Target: L-ascorbate-6-phosphate lactonase UlaG, from bacteria.

Target sequence: MSKIQEITRESWILSTFPEWGTWLNEEIEQEVVPEGNFAMWWLGCVGVWIKTPGGANLCMDLWCGRGKSTKKVKDMVRGHQMANMAGVRKLQPNLRAAPMVLDPFAINEVDFILASHYHSDHIDVNVAAAIVNNPKLDHVKFVGPWHCAELWKNGVCLKSVLLL

Starting design, a 63-residue minibinder: GDDFEFSPESEKLVKKLSKAIKKFLAINDDDDDGIAKTLIDISDQAKKLKKNDGFQKLYLPLN

Predicted structure:
Amino acid sequence: MSKIQEITRESWILSTFPEWGTWLNEEIEQEVVPEGNFAMWWLGCVGVWIKTPGGANLCMDLWCGRGKSTKKVKDMVRGHQMANMAGVRKLQPNLRAAPMVLDPFAINEVDFILASHYHSDHIDVNVAAAIVNNPKLDHVKFVGPWHCAELWKNGVCLKSVLLL
Amino acid sequence: GDDFEFSPESEKLVKKLSKAIKKFLAINDDDDDGIAKTLIDISDQAKKLKKNDGFQKLYLPLN
């Protein structure tokens, strides 16, 4: 069986040491977008959340996995895209250059989960686990190119995957 | 609203993003290819805007 069935909120917390709790989850959930506009939020790394006036929620490239281990510190610093986006800083136990801003297990409303690329900071097994194991989110569609769709199908039992 | 002023390049990105979102909102639920294509376009434009202007949260026009 895939690792997705073994991932819980507790195991996610213990493996990633998230810092932000649920305050951004709550802000996005509570936001009522005025007609004639849309809202967007930066999700700490490459990810973006877009909400429309009718309440459609688009979650794109959300990454909720842990950073690199301490034994890969050289790979983390030199030339790494994440270090470039957030600046190089001294390594901490979780080794993330970009903050972890959302709790995927506290997402109560979303319509699409998009992964634009198959790298682990664009497609995240923890996000997939949180969505698949939440019965309130049975309607959610996963969207990505063929390589992302294969990674999801191999790791999860998804109801709907839309191919790019 | 806000009096935030984008650069001319960012204004173009906002217009493209608004158009892509409007297209997505108009697509029939059974047009999977159209949905996927508009969503990746939305993602691409949003990432370009993020790189240009840096933001935590924005309200943007759908025009």

Every structure and every binding outcome described here is computed by a structure prediction model; none has been measured in an assay.

### Trial 1: A46E and K47Y

On this binder, A46E together with K47Y is predicted to bind the target far more loosely than the working design, which stays as it is. Both positions sit on the binder's second helix. Before the change, Ala46 packs on the target's Val48, while Lys47 forms a salt bridge with the target's Asp61 and a hydrogen bond to its Ser116. The model does not place the variant reliably, so its new contacts cannot be read. A likely contributor is Glu46, which brings a charge to a spot where a small nonpolar side chain met a valine.

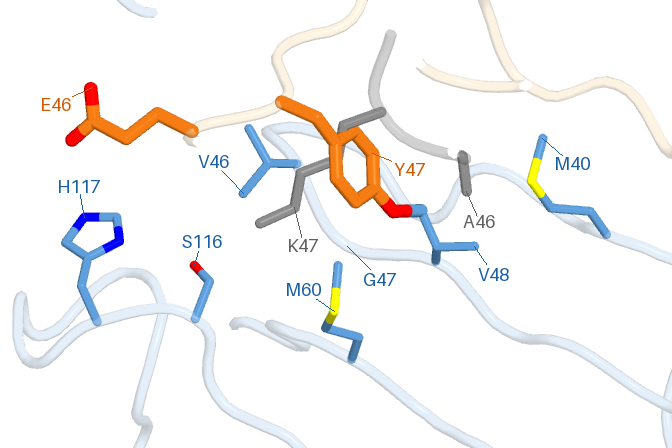
Close-up of A46E and K47Y, with the old side chains in gray, the new ones in orange and target residues including Val48, Met60 and Ser116 in blue. The close-ups each come from a single predicted structure, whose polar contacts are dashed; some don't hold up in repeat predictions, and the text doesn't count them.

### Trial 2: S43L, K50F, Y59K and L62N

The set S43L, K50F, Y59K and L62N renders the binder much less potent in the model's prediction, and the working design is kept. On helix 2, Leu43 still packs on the target's Met60 and adds Ser116, and Phe50 still packs on the target's Trp42, as Lys50 did. On the binder's strand, Tyr59 gives up its hydrogen bond to the target's Glu31 and its packing on Ala39; Lys59 offers a salt bridge with Glu31 instead. In the closing loop, Asn62 keeps the backbone hydrogen bond with the target's Gly36 but no longer packs on Gly36 or Pro53. Polar Asn62 probably suits this packing site less well than leucine, though four mutations together leave the blame shared.

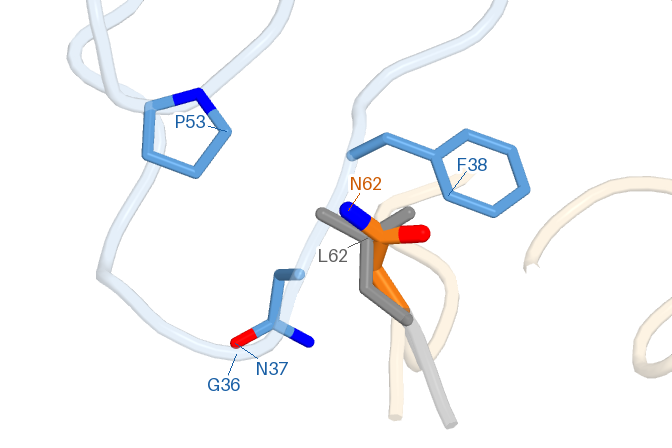
Close-up of L62N beside the target's Gly36, Asn37, Phe38 and Pro53.

### Trial 3: K51I and L58A

The interaction between the target and the variant carrying K51I and L58A is predicted to benefit, and this variant becomes the working design. Lys51, on helix 2, has no lasting contact with the target; Ile51 lightly touches the target's Met85. Leu58, on the strand, packs on the target's Met40 and pairs with it through a backbone hydrogen bond. Ala58 loses the packing and keeps the pairing. Elsewhere, the binder's Ala46 gains contact with Met40, while its Phe55 loses Trp42. Swapping a charged lysine for a nonpolar isoleucine near Met85 may help, but the two mutations are not separated.

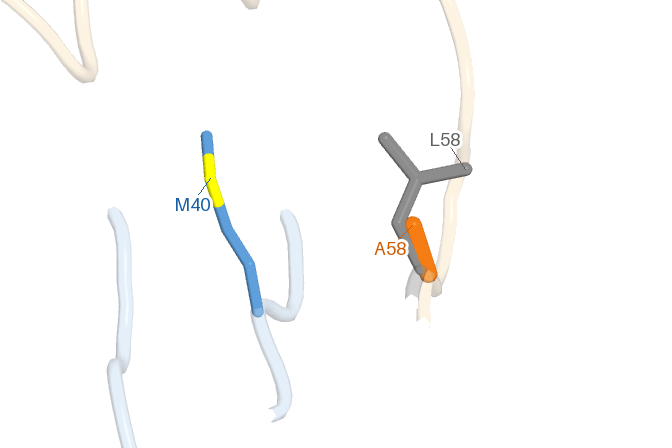
Close-up of L58A beside the target's Met40.

### Trial 4: I21Y, I40M, K57E and Y59F

Per the model, I21Y, I40M, K57E and Y59F together probably impair recognition of the target severely; the working design carries on unchanged. In that design, Ile21 on helix 1 packs on the target's Phe38 and Ile50, and Ile40 on helix 2 packs on its Leu164. On the strand, Lys57 forms salt bridges with the target's Glu27 and Glu31 and packs on Trp41, while Tyr59 hydrogen-bonds to Glu31 and packs around it. The variant gets no dependable placement, so none of the replacements can be given contacts. The plainest suspect is K57E, which sets a negative charge where the target already has two.

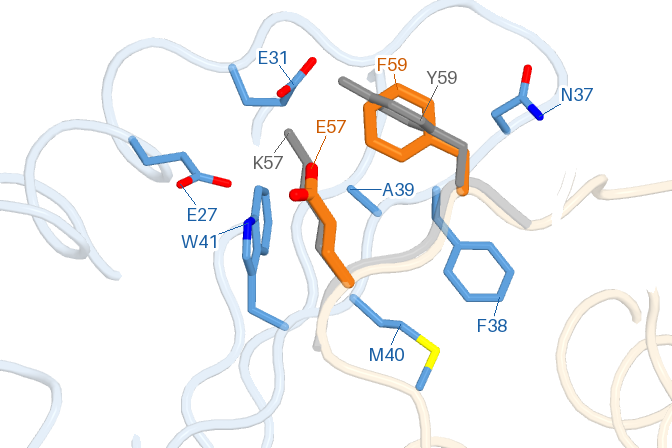
Close-up of K57E and Y59F, with the target's Glu27, Glu31, Ala39 and Trp41 among the residues drawn.

### Trial 5: K57D and L62M

Regarding the target, the variant with K57D and L62M is predicted to be a much worse binder than the working design, which remains in place. Lys57 again starts with its salt bridges to the target's Glu27 and Glu31 and its packing on Trp41; Asp57 holds no lasting contact. Leu62 starts with a backbone hydrogen bond to the target's Gly36 and packing on Gly36, Asn37, Phe38 and Pro53; Met62 loses all of it. The binder's neighboring Leu60 also stops packing on the target's Met40. Repulsion between Asp57 and the two glutamates probably contributes, although the share owed to L62M is unknown.

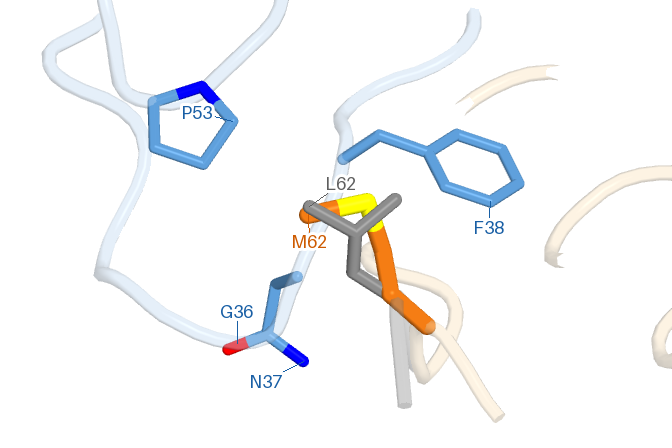
Close-up of L62M beside the target's Gly36, Asn37, Phe38 and Pro53.

### Trial 6: K50A and Q56R

K50A with Q56R has a likely neutral binding outlook: the prediction is about level with the working design, which is retained. Lys50, on helix 2, packs on the target's Trp42 and Val46, and its side chain hydrogen-bonds to the backbone of Cys45. Ala50 gives these up and touches Met85 instead. Gln56, in the loop before the strand, pairs with the target's Trp42 through its backbone, and Arg56 keeps that pairing while adding a salt bridge with Glu27. The binder's Lys57 loses its own bridge to Glu27 in turn. The new charge pair may simply offset what is lost.

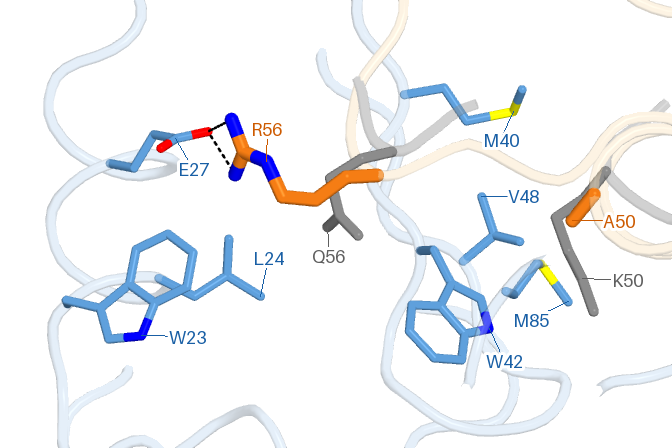
Close-up of K50A and Q56R, with the target's Trp23, Glu27, Trp42 and Met85 among the residues drawn.

### Trial 7: S43W, A46W, K47T and Y59H

On this binder, the combination of S43W, A46W, K47T and Y59H is predicted to bind the target far more loosely, so the working design is not replaced. Trp43 touches more of the target than Ser43 did: it packs on Val46, Val48, Met60 and Asp61, and its side chain hydrogen-bonds to the backbone of Val46. Trp46 keeps Met40 but loses Val48. Thr47 packs on the target's Val46 and gives up Lys47's bonds to Asp61 and Ser116. His59 still hydrogen-bonds to the target's Glu31, with less packing around it. Two bulky tryptophans probably crowd a stretch of helix that held serine and alanine, which would outweigh the added contacts.

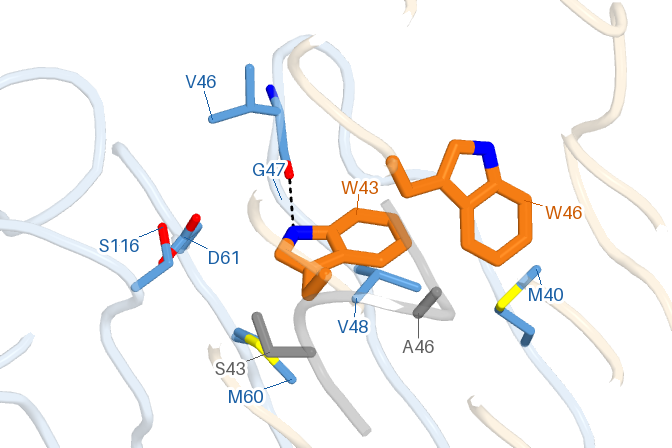
Close-up of S43W and A46W, with the target's Met40, Val46, Val48 and Met60 among the residues drawn.

### Trial 8: K50Y, Q56W, K57H and L60V

The set K50Y, Q56W, K57H and L60V renders the binder neither clearly more nor clearly less potent in the prediction, and the working design stays. Tyr50 keeps packing on the target's Trp42 and adds Met85, but loses Val46 and the hydrogen bond to Cys45's backbone. Trp56 packs on the target's Trp20, Trp42 and Val101 and keeps the backbone pairing with Trp42. His57 still packs on Trp41 without the salt bridges to Glu27 and Glu31. Val60 preserves both the backbone pairing with the target's Phe38 and the packing on Phe38 and Met40. The extra aromatic packing may compensate for the missing charge pairs.

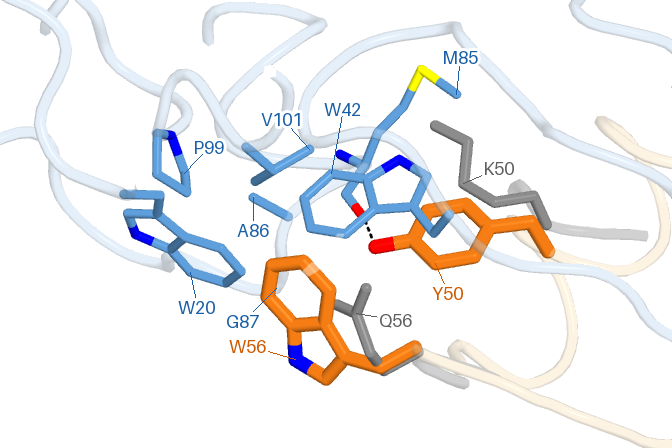
Close-up of K50Y and Q56W, with the target's Trp20, Trp42, Met85 and Val101 among the residues drawn.

### Trial 9: L39M, K50M, F55Y and P61S

The interaction between the target and the variant with L39M, K50M, F55Y and P61S is predicted to suffer, and the working design holds. The direct changes are small. Met39 on helix 2 loses the target's Leu58 but keeps Phe112, Leu114 and Val143. Met50 keeps Trp42 and Val46 without the hydrogen bond to Cys45's backbone. Tyr55 in the loop still packs on Met40, and Ser61 skims the same residues as Pro61. A larger change falls on a residue that was not mutated: the binder's Tyr59 loses its hydrogen bond and packing at the target's Glu31. Losing that polar contact may contribute.

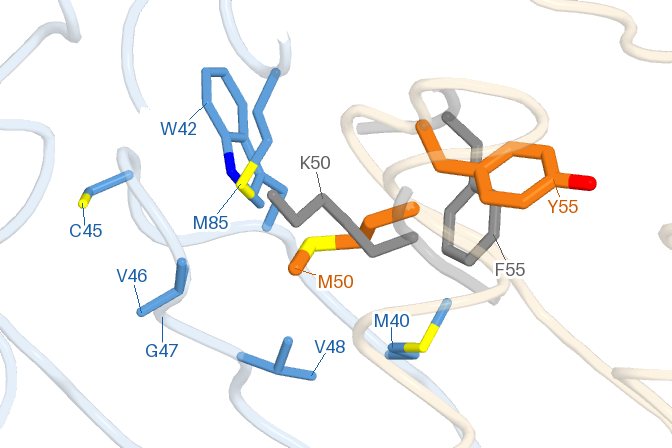
Close-up of K50M and F55Y, with the target's Met40, Trp42, Val46 and Met85 among the residues drawn.

### Trial 10: I21Q and K47N

Per the model, I21Q and K47N together probably impair recognition of the target, and the working design is kept. Ile21, on helix 1, packs on the target's Phe38 and Ile50; Gln21 holds only Phe38. Asn47 loses the salt bridge with the target's Asp61 and the hydrogen bond to Ser116, making just slight contact with Val46 and Met85. Some contacts appear elsewhere, such as the binder's Ile40 on the target's Leu114, while the binder's Ala46 and Leu49 both lose Met40. A polar glutamine is probably a poor match for the nonpolar surface that Ile21 covers.

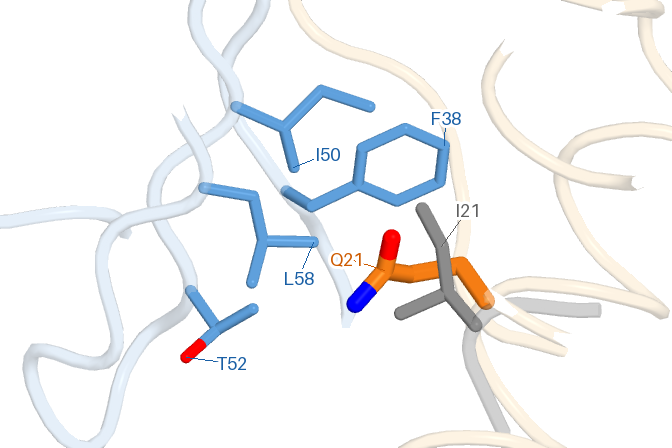
Close-up of I21Q beside the target's Phe38, Ile50, Thr52 and Leu58.

### Trial 11: D32A, D33A, K47M and Q56R

Regarding the target, the variant with D32A, D33A, K47M and Q56R is predicted to be a better binder than the working design, and it takes over that role. At the start of helix 2, Ala32 trades Asp32's packing on the target's Leu162 for a faint touch on Leu164; position 33 meets nothing before or after. Met47 gives up the bonds to Asp61 and Ser116 and packs on Val46 and Met85. Arg56 adds a salt bridge with Glu27 and packing on Trp23, keeping its backbone pairing with Trp42. The whole binder also shifts, and Lys22 on helix 1 now packs on the target's Phe38. Nonpolar Met47 probably suits Val46 and Met85, but no single mutation can claim the gain.

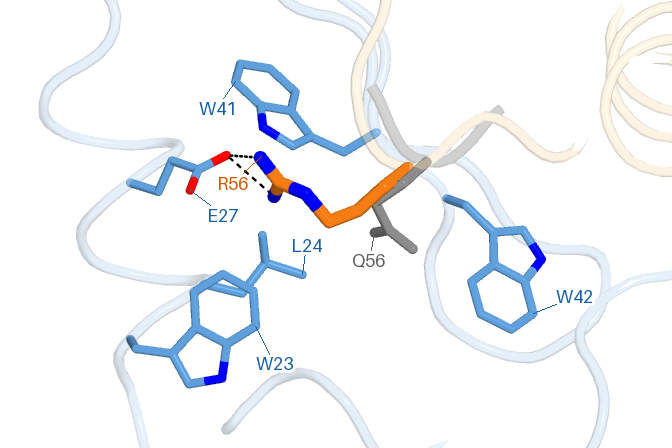
Close-up of Q56R, with the target's Trp23, Glu27 and Trp42 among the residues drawn.

### Trial 12: S18I, I51V, F55E and L62N

S18I, I51V, F55E and L62N together have a strongly negative predicted binding outlook, and the working design is unchanged. Ser18 on helix 1 hardly meets the target's Phe38, and Ile51 on helix 2 packs on Met85. Phe55, in the loop, matters more by contact: it packs on the target's Met40, Trp42 and Val48. Leu62 covers Gly36, Asn37 and Phe38. The model finds no trustworthy placement for the variant, so the new contacts stay unknown. Glu55 probably does harm by putting a charge among nonpolar target residues.

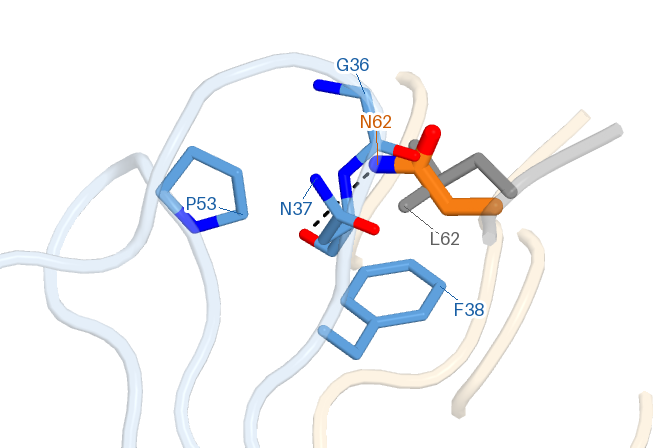
Close-up of L62N in this variant, beside the target's Gly36, Asn37, Phe38 and Pro53.

### Trial 13: N28S and Y59I

On this binder, N28S with Y59I is predicted to bind the target far more loosely, and the working design stays. Asn28, in the loop between the helices, has no lasting contact with the target. Tyr59 hydrogen-bonds to the target's Glu31 and packs on Glu31, Pro34, Asn37 and Ala39. The variant's placement is too uncertain to show what Ile59 does. Isoleucine's side chain cannot form a hydrogen bond with Glu31, which probably explains part of the loss.

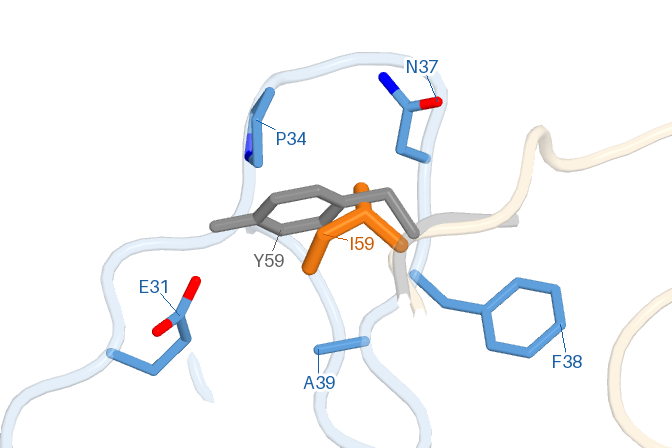
Close-up of Y59I beside the target's Glu31, Pro34, Asn37, Phe38 and Ala39.

### Trial 14: A26S and D44Q

A26S with D44Q renders the binder much less potent in the prediction, so the working design is retained. Neither position, 26 on helix 1 or 44 on helix 2, has a lasting contact with the target before or after. The binder nonetheless shifts: its Leu17 loses the target's Met40, and its Lys22 and Leu25 lose Phe38, while Ser43 gains Met60 and Leu62 gains Pro53. Why these two mutations should bring about such a change is not clear from the contacts.

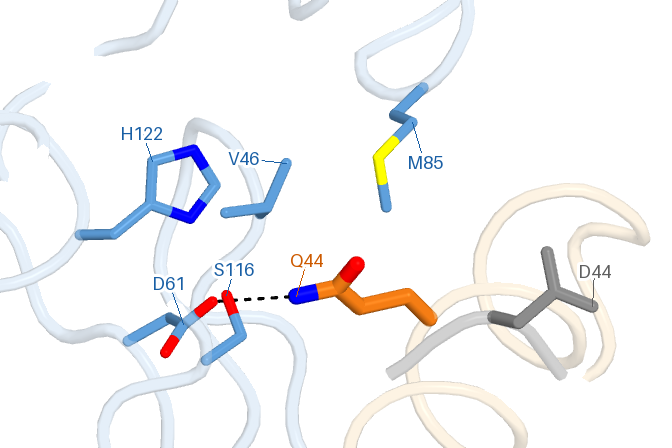
Close-up of D44Q, with the target's Val46, Asp61, Met85 and Ser116 among the residues drawn.

### Trial 15: A26S and S43M

The interaction between the target and the variant with A26S and S43M is predicted to suffer badly, and the working design remains. Ser26 again touches nothing on the target. Ser43, which hydrogen-bonds to the target's Ser116 in the working design, gives way to Met43, which packs on Ile50 and Met60. The binder shifts, and helix 1 loses ground: Lys22 and Leu25 leave the target's Phe38, and Phe24 leaves Leu114. The lost hydrogen bond, which methionine cannot replace, may contribute, but A26S is present too.

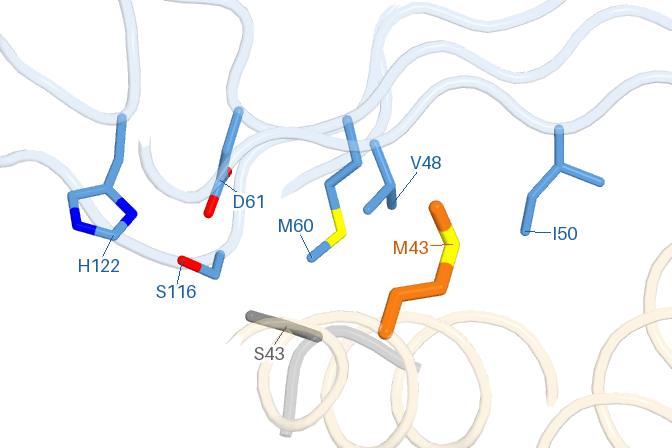
Close-up of S43M, with the target's Ile50, Met60, Asp61 and Ser116 among the residues drawn.

### Trial 16: G1Q and D44Q

Per the model, G1Q and D44Q together probably impair recognition of the target severely, leaving the working design in place. Position 1, at the binder's loose front end, meets nothing either way. Gln44 does gain contacts: its side chain hydrogen-bonds to the target's Asp61 and to the backbone of Val46, and it packs on Val46. The binder shifts again, with Lys22 and Leu25 losing the target's Phe38 while Leu17 gains it. These contacts do not account for so large a predicted loss.

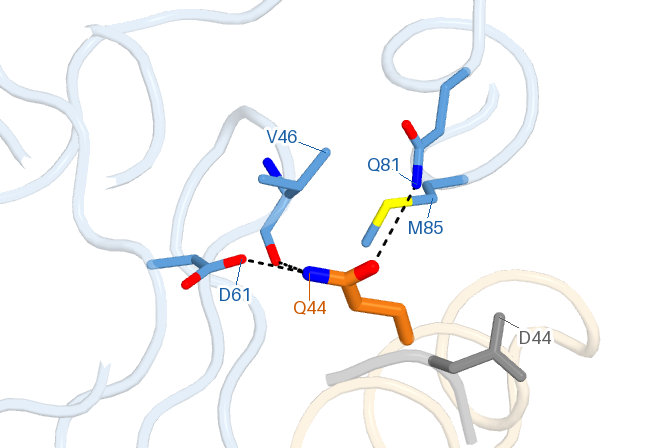
Close-up of D44Q, with the old binder laid onto the new pose and the target's Val46, Asp61, Gln81 and Met85 drawn.

### Trial 17: K50R and L60M

Regarding the target, the variant with K50R and L60M is predicted to be a much worse binder than the working design, which is not displaced. Arg50 leaves the target's Trp42 and hydrogen-bonds to the backbone of Asn84. Met60 keeps everything Leu60 had: the backbone pairing with Phe38 and the packing on Phe38 and Met40. Nearby, the binder's Phe55 loses Trp42 and its Arg56 loses Trp23. Less packing against aromatic residues may be part of the cause, but the contacts explain the result only partly.

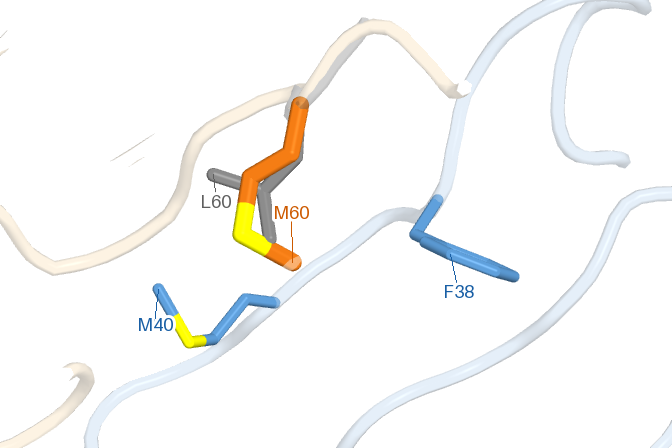
Close-up of L60M beside the target's Phe38 and Met40.

### The final design

The best design overall is the one from trial 11, carrying D32A, D33A, K47M, K51I, Q56R and L58A. It is predicted to bind far better than the starting design.

Final design: GDDFEFSPESEKLVKKLSKAIKKFLAINDDDAAGIAKTLIDISDQAMKLKINDGFRKAYLPLN

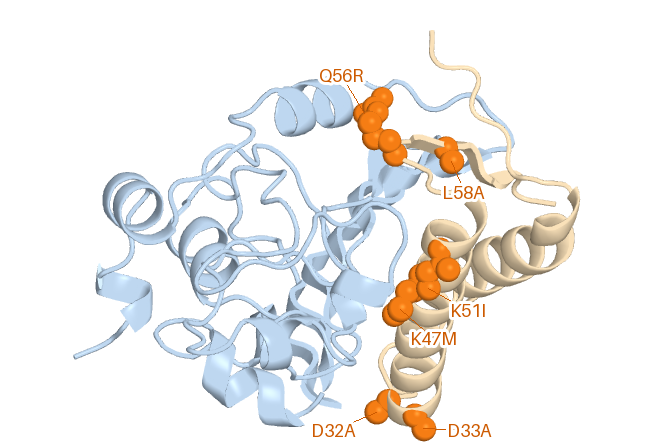
The whole final complex, with the target in pale blue, the binder in pale orange and the side chains that differ from the start as orange spheres.

### What this target wants from a binder

The predictions favor a strand, running from position 56 to 62, that pairs with the target's backbone from Gly36 to Trp42. Position 57 faces Glu27 and Glu31 and favors a positive charge; histidine is tolerated in one combination, while both acidic replacements appear in much weaker variants. Position 59 favors tyrosine, since lysine, phenylalanine, histidine and isoleucine all accompany large losses, though never alone. Leucine is the safe choice at 62, and 58 can be as small as alanine. Position 56 accepts arginine or tryptophan.

On the helices, nonpolar side chains should cover the target's nonpolar surface: isoleucine at 21, leucine at 39, and methionine and isoleucine at 47 and 51, near Met85. In the loop, phenylalanine at 55 fits Met40, Trp42 and Val48. Positions 43 and 46 are best kept small, as serine and alanine. Position 50 is more forgiving, with alanine and tyrosine both holding level in combination.

What to avoid is acid near Glu27 and Glu31, charge among the nonpolar contacts at 46 and 55, and bulk at 43 and 46. Ala26 and Asp44 are best left alone too: variants changing them are predicted to be much weaker, for reasons the contacts do not reveal. Because every trial combines mutations, these are leanings to test one at a time, not settled rules.